# Mutating a nanobody against ribosome maturation factor RimP

The target is RimP from Spirochaetota, a bacterial protein that helps assemble the small ribosomal subunit. The sequence used here may represent one domain of it.

Target sequence: MNNPAVKEQVLEIVQEVARDQGYMIYEAKMLPRGPNTRIIIKLDSLKSISLSDCEAFTKEFTVRLDASGVLPNYSTEVSSPGINREVRSIDEFRRFQGSPVKAVFHEEQGAHIFFKGRIDSVEGDTIILKDEREALAVEFRAIKSAHLEF

Starting nanobody (VHH): QVQLQESGGGLVQAGGSLRLSCAASGRIDPNFVFGWFRQAPGKEREFVAAVIGVRQTTYYADSVKGRFTISRDNAKNTVFLQMNSLKPEDTAVYYCAGGQPPVRFSRSNYYDYWGKGTQVTVSS

Predicted starting complex, target first:
């Protein structure tokens, strides 16, 4: 069932529980499955998210969603983005400063550069990456892809 | 085009201090990386320190950590190298370098702009 008013109410409850438990939401989706709705929630945090953390989120979310009465039949899946979470914006690079990262970017000559290390800092639109031996400054727009690597 | 000019070199006794300056002219973006390199006679040019950004993110060679401090005057596009507890092995020509990202801070070939150098001599 793809009702915009119901979707907005469900997502509001997702955000409330996330705020109360100290998470951000990486992704939240509602998918119709006949008379049932599948709700998929990926939690985001600077700290590791355990199976029991996801279960605690699910329990509180289910309590609040049931009390709201907006959705009679549903199932939930609560998880984290996994070990290869993409870093998609300058703001995410700032948020995940200190985190292990794998990045690919191009030089003007068309060569690919691979860097594996940590996000050291962000200066305006410039990302500084560091490993045990050296540090590299690269413009965000030159990064083709970057993923956290826990 | 960026032009770099070092100043502040000279002769100093071991244990002493010197402050090097590097004035940059031309169009300098906030992401411009300033570096200091040095070259002793018969040796390859080696990395000393680098600074980037308005928050002055800094990096140092292990041989100078705790003794040297790099800083940037954001208003004047001037970079300083405060050198304390100087040792005879710090004797070298010191070069100011600059580059636009991508820059690997410790690698001289990533810097596009270079000063002429200033001599620092540390006597025992």
């Amino acid at each position: 069932m793809n009702n915009p008013a119901v979707k907005e109410q469900v997502l509001e409850i997702v955000q409330e529980v996330a705020r109360d438990q100290g998470y951000m939401i990486y992704e939240a989706k509602m998918l119709p499955r006949g008379p049932n709705t599948r709700i998929i929630i990926k939690l985001d945090s600077l700290k590791s998210i355990s199976l029991s953390d996801c279960e605690a989120f699910t329990k509180e979310f289910t309590v609040r969603l049931d009390a709201s009465g907006v959705l009679p039949n549903y199932s939930t899946e609560v998880s984290s983005p996994g070990i290869n979470r993409e870093v998609r914006s300058i703001d995410e690079f700032r948020r995940f400063q200190g985190s292990p990262v794998k990045a690919v970017f191009h030089e003007e000559q068309g060569a690919h550069i691979f860097f594996k290390g940590r996000i050291d800092s962000v200066e305006g639109d410039t990302i500084i990456l560091k490993d045990e031996r050296e540090a590299l400054a690269v413009e965000f727009r030159a990064i083709k892809s970057a993923h956290l690597e826990f | 085009q960026v032009q770099l000019q070092e100043s502040g070199g000279g002769l100093v006794q071991a244990g002493g201090s010197l402050r090097l300056s590097c004035a940059a002219s031309g169009r300098i973006d906030p992401n411009f990386v300033f570096g200091w390199f040095r070259q002793a006679p018969g040796k390859e040019r080696e990395f000393v320190a680098a600074v980037i950004g308005v928050r002055q993110t800094t990096y140092y060679a292990d041989s100078v950590k705790g003794r040297f401090t790099i800083s940037r005057d954001n208003a004047k596009n001037t970079v300083f190298l405060q050198m304390n507890s100087l040792k005879p092995e710090d004797t070298a020509v010191y070069y100011c370098a600059g580059g636009q990202p991508p820059v690997r801070f410790s690698r001289s070939n990533y810097y596009d702009y270079w000063g002429k150098g200033t001599q620092v001599t540390v006597s025992s």

Residues are numbered sequentially along each chain, without an antibody numbering scheme. The site centres on RimP strands between D120 and E139, where nonpolar I128, A135, L136 and A137 lie among acidic residues. The nanobody meets it mainly through its CDR2 and CDR3 loops.

Each step mutates the baseline, meaning the best design so far. All structures and binding effects are computed, and only experiments could confirm them.

## Step 1: I52L and G53K

In CDR2, I52 rests against RimP's T126 and I128, while G53 grazes E123. With leucine and lysine in their places, the nanobody is expected to be a weaker binder. L52 keeps target I128 but trades T126 for E123, and K53 finds no lasting partner despite the nearby acid. Either mutation could be responsible, and neither is kept.

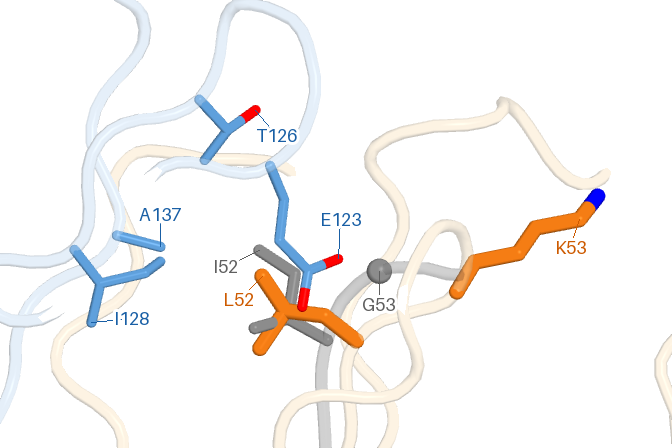
I52L and G53K near RimP's E123, T126 and I128, with old side chains gray, new ones orange and target residues blue. Dashes in these pictures mark polar contacts in a single prediction; the text goes by what most predictions agree on, which may be fewer bonds.

## Step 2: P101Q and F105W

In CDR3, P101 lies against target A137, V138 and E139. Binder F105 covers target I128, A135 and A137 and forms a backbone hydrogen bond with A135. The predicted effect of the pair is strongly negative. No reliable binding pose emerges, so contacts cannot show whether the bulkier ring or the loss of proline matters more.

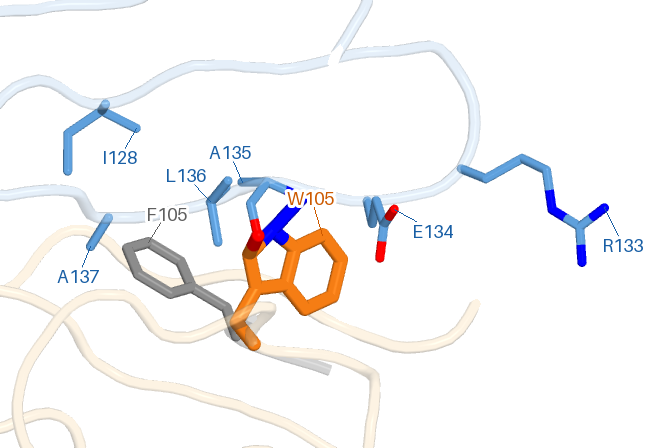
F105W beside RimP's I128, A135 and A137.

## Step 3: F105Y

This mutation adds just a hydroxyl to the CDR3 ring that covers target I128, A135 and A137. By the model, the variant is far less likely to bind, and it cannot be placed with confidence. The nonpolar patch probably has neither room for a larger side chain nor a partner for a buried polar group, which would also fit the tryptophan result.

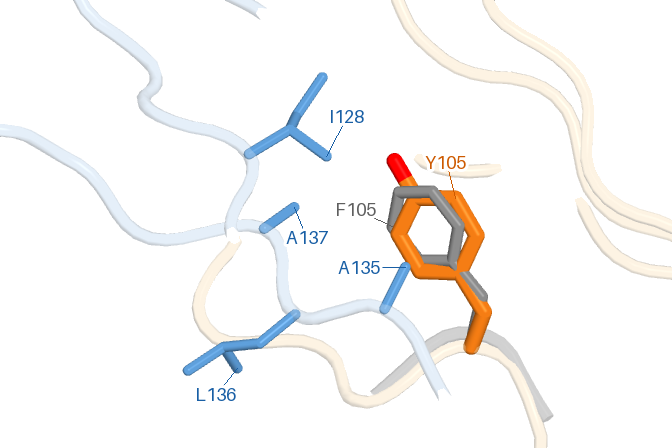
F105Y with RimP's I128, A135, L136 and A137.

## Step 4: Y59M and P101E

Y59 in CDR2 hydrogen-bonds to target D120 and leans on I128 and A135, while P101 in CDR3 meets target A137 through E139. The double mutant is expected to be a much weaker binder. Its pose is uncertain, but plausible costs include losing tyrosine's ring and hydroxyl and placing a negative charge near RimP's E139.

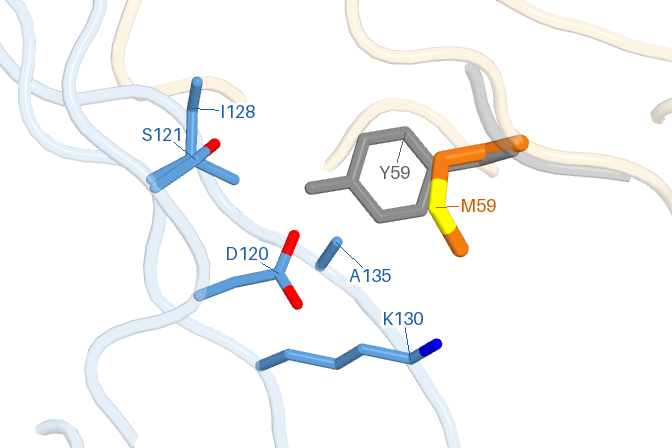
Y59M, overlaid on the earlier design's pose, near RimP's D120, I128 and A135.

## Step 5: G53A

Alanine adds a methyl group at G53, the CDR2 residue that only brushes target E123. The predicted effect is negative. A53 now sits against E123, so its contacts do not explain the loss. Glycine may allow a backbone shape that residues with side chains adopt less easily.

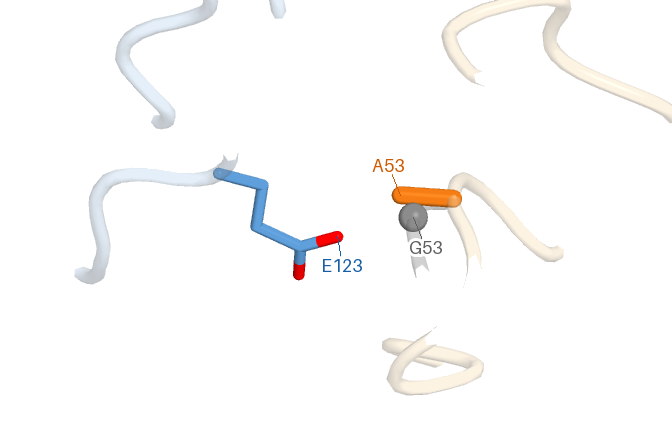
G53A next to RimP's E123.

## Step 6: G53L and R107S

Leucine replaces the same glycine, and serine replaces R107, a CDR3 residue salt-bridged to target E134. The model makes this variant far less likely to bind. L53 has no stable contact, and S107 hardly reaches E134. The lost charge pair may compound the cost of replacing glycine.

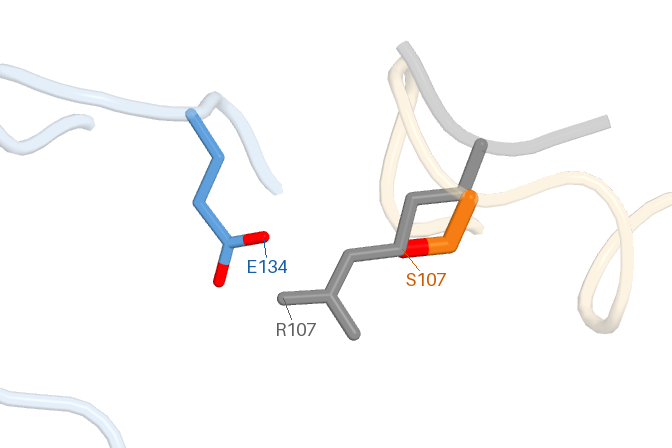
R107S beside RimP's E134.

## Step 7: Y110D

Y110 in CDR3 makes only glancing contact with target E107. Changing it to aspartate has an essentially neutral predicted effect. D110 makes no persistent contact, suggesting that this position contributes little here. The starting nanobody remains the baseline.

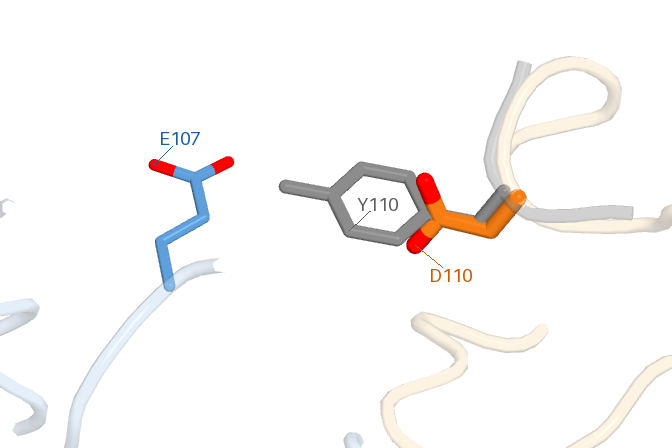
Y110D near RimP's E107.

## Step 8: R104L

R104 in CDR3 lies along target E134 and L136, forming a salt bridge with the glutamate. The leucine variant is expected to be a stronger binder and becomes the baseline.

L104 gives up the salt bridge but still touches both residues and also reaches target F115. A compact nonpolar side chain probably suits L136 and F115 better than a flexible, charged one, and exposed salt bridges often contribute little because water competes for both partners. CDR2 also adjusts: T57 moves its hydrogen bond from target E123 to S121, and Y59 loses contact with target D120.

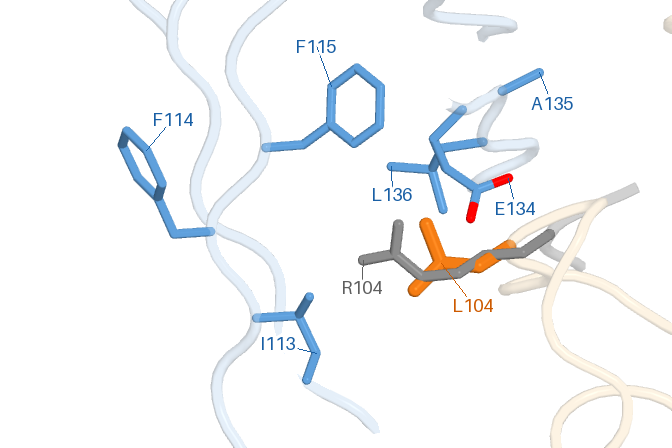
R104L among RimP's F115, E134 and L136.

## Step 9: R55H and P101I

In the new baseline, R55 of CDR2 skims target E123, and P101 of CDR3 rests on target A137 and V138. Together, the mutations have a negative predicted effect. H55 settles against E123 and I101 extends to target E139, while binder V54 loses its backbone hydrogen bond to E123. The added contacts may not repay the loss of that bond or of proline's rigidity.

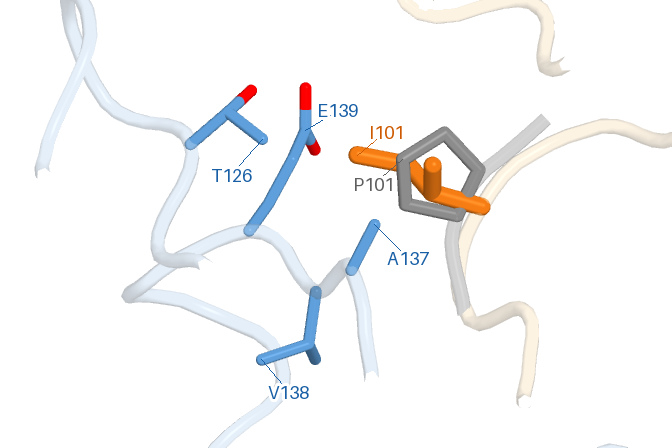
P101I beside RimP's A137, V138 and E139.

## Step 10: R55W and S106D

Tryptophan replaces R55, at the fringe of target E123, and aspartate replaces S106, a CDR3 residue hydrogen-bonded to target E134. This nanobody is much less likely to bind, by the model. There is no dependable pose to inspect. Repulsion between D106 and E134 is a reasonable guess, though tryptophan's bulk could also contribute.

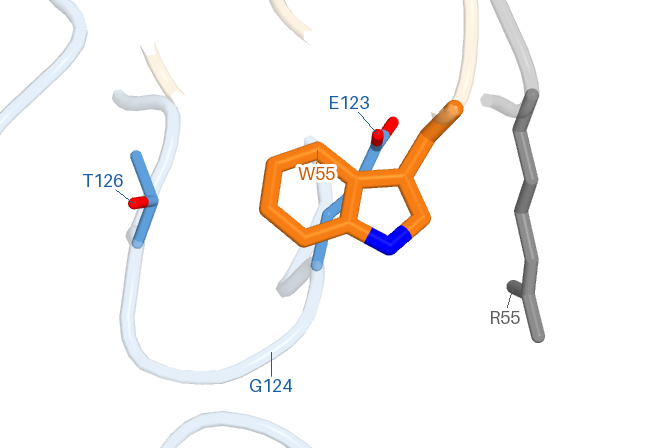
R55W near RimP's E123, G124 and T126.

## Step 11: V54P and S106F

V54 in CDR2 makes a backbone hydrogen bond to target E123, and S106 in CDR3 hydrogen-bonds to target E134. With proline and phenylalanine, the predicted effect is positive, and both join R104L in the baseline.

P54 scarcely contacts E123, but binder T57 gains hydrogen bonds to it. F106 exchanges serine's polar bonds for packing against target R133, E134 and A135. Proline may steady CDR2 while the ring covers more surface, although their contributions cannot be separated.

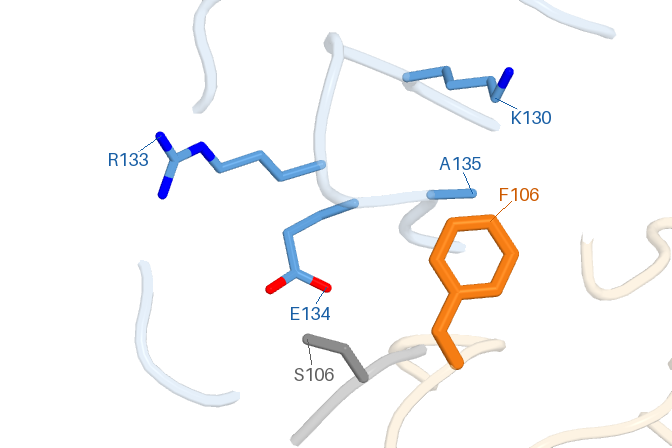
S106F alongside RimP's K130, R133, E134 and A135.

## Step 12: P54I and F106S

P54, in light contact with target E123, becomes isoleucine, while F106, lying over target R133 through A135, returns to serine. The result is expected to be a weaker binder. The earlier hydrogen bonds reappear at both positions, but the ring's packing disappears and binder T57 loses some of its hold on target S121 and E123. The restored bonds seem to be worth less than what they replace.

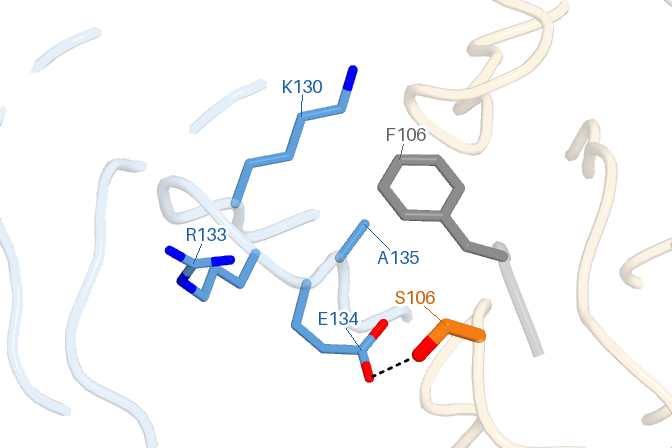
F106S near RimP's R133, E134 and A135.

## Step 13: P101M

Here P101, the CDR3 residue against target A137 and V138, is mutated alone. The predicted effect is large and negative. Methionine keeps those contacts and adds target T126 and E139, yet T57 in CDR2 loses hydrogen bonds to target S121 and E123. Proline probably shapes CDR3 so that both loops fit at once, consistent with the losses in variants carrying glutamine, glutamate or isoleucine here.

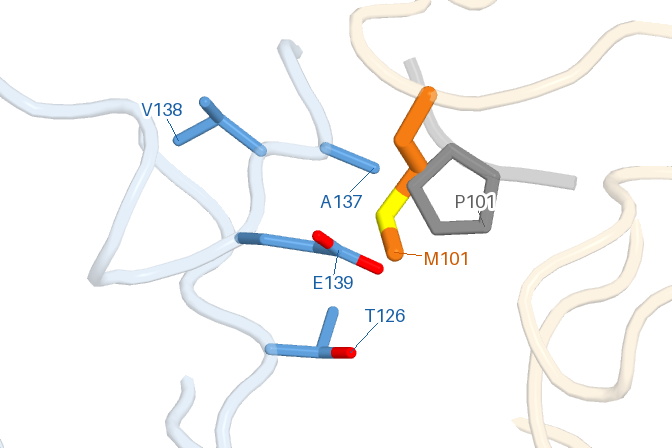
P101M with RimP's T126, A137, V138 and E139.

## Step 14: R55E and L104R

In this baseline, R55 hydrogen-bonds to the backbone of target V122 and engages E123, while L104 touches target H112, E134 and L136. With both mutations, the model finds binding less likely. E55 loses the V122 bond and brings an acid next to E123. R104 regains the E134 salt bridge but leaves H112 and L136, in line with the earlier preference for leucine, though either mutation could be costly.

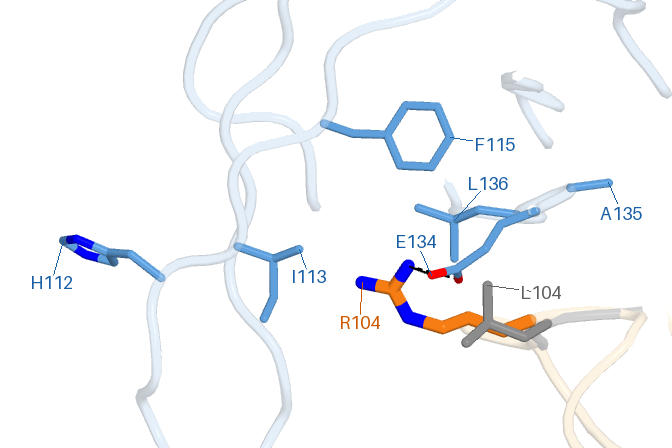
L104R among RimP's H112, F115, E134 and L136.

## Step 15: N31R and I52T

N31 in CDR1 hydrogen-bonds to target E139, and I52 in CDR2 sits against target I128. The variant is expected to be a far weaker binder. R31 forms a salt bridge with E139 but also approaches RimP's positively charged R141. T52 leaves I128 to hydrogen-bond with target E123. Charge repulsion and lost nonpolar packing could each outweigh the new bonds.

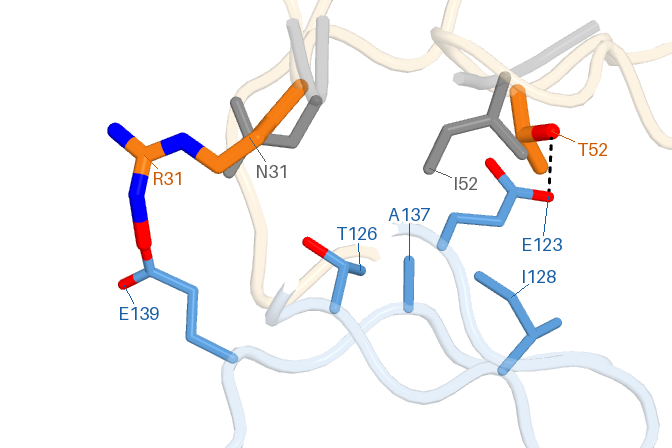
N31R and I52T with RimP's E123, I128 and E139.

## The resulting design: V54P, R104L and S106F

The best design is the baseline from step 11. It has a confidently modelled interface and is expected to be a much stronger binder than the starting nanobody.

Final sequence: QVQLQESGGGLVQAGGSLRLSCAASGRIDPNFVFGWFRQAPGKEREFVAAVIGPRQTTYYADSVKGRFTISRDNAKNTVFLQMNSLKPEDTAVYYCAGGQPPVLFFRSNYYDYWGKGTQVTVSS

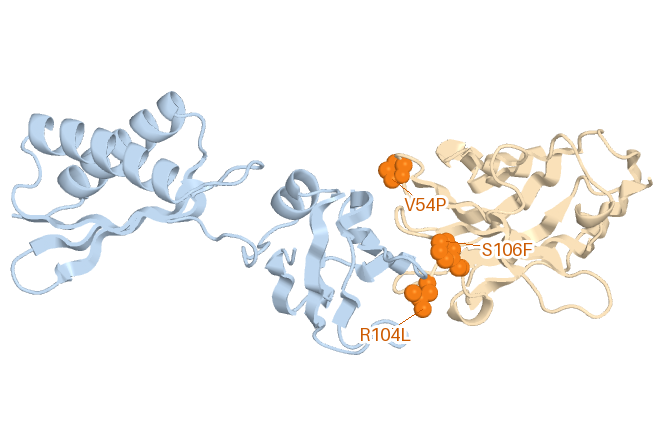
The whole complex, with RimP pale blue, the nanobody pale orange and the V54P, R104L and S106F side chains as orange spheres.

## What RimP wants from a binder

The predictions favor a CDR3 that pairs with the target strand, through backbone hydrogen bonds from binder V103 and F105 to RimP's A137 and A135. Around that pairing they favor nonpolar side chains: proline at 101, leucine at 104 and phenylalanine at 105. Phenylalanine at 106 is favored together with proline at 54, though neither is tested alone.

In CDR2, they favor glycine at 53. The best design also keeps I52 and Y59 against target I128, with polar R55 and T57 bonding to the target stretch from S121 to E123. Binder N31 and R107 meet target E139 and E134, respectively. Support for these residues is less direct, coming from contacts or paired mutations.

The predictions argue against replacing binder G53 or P101 and against adding even a hydroxyl to F105. More tentatively, they disfavor acids at binder positions 55, 101 and 106, which face RimP glutamates. An extra contact or salt bridge here appears to be a poor trade for loop shape or nonpolar fit.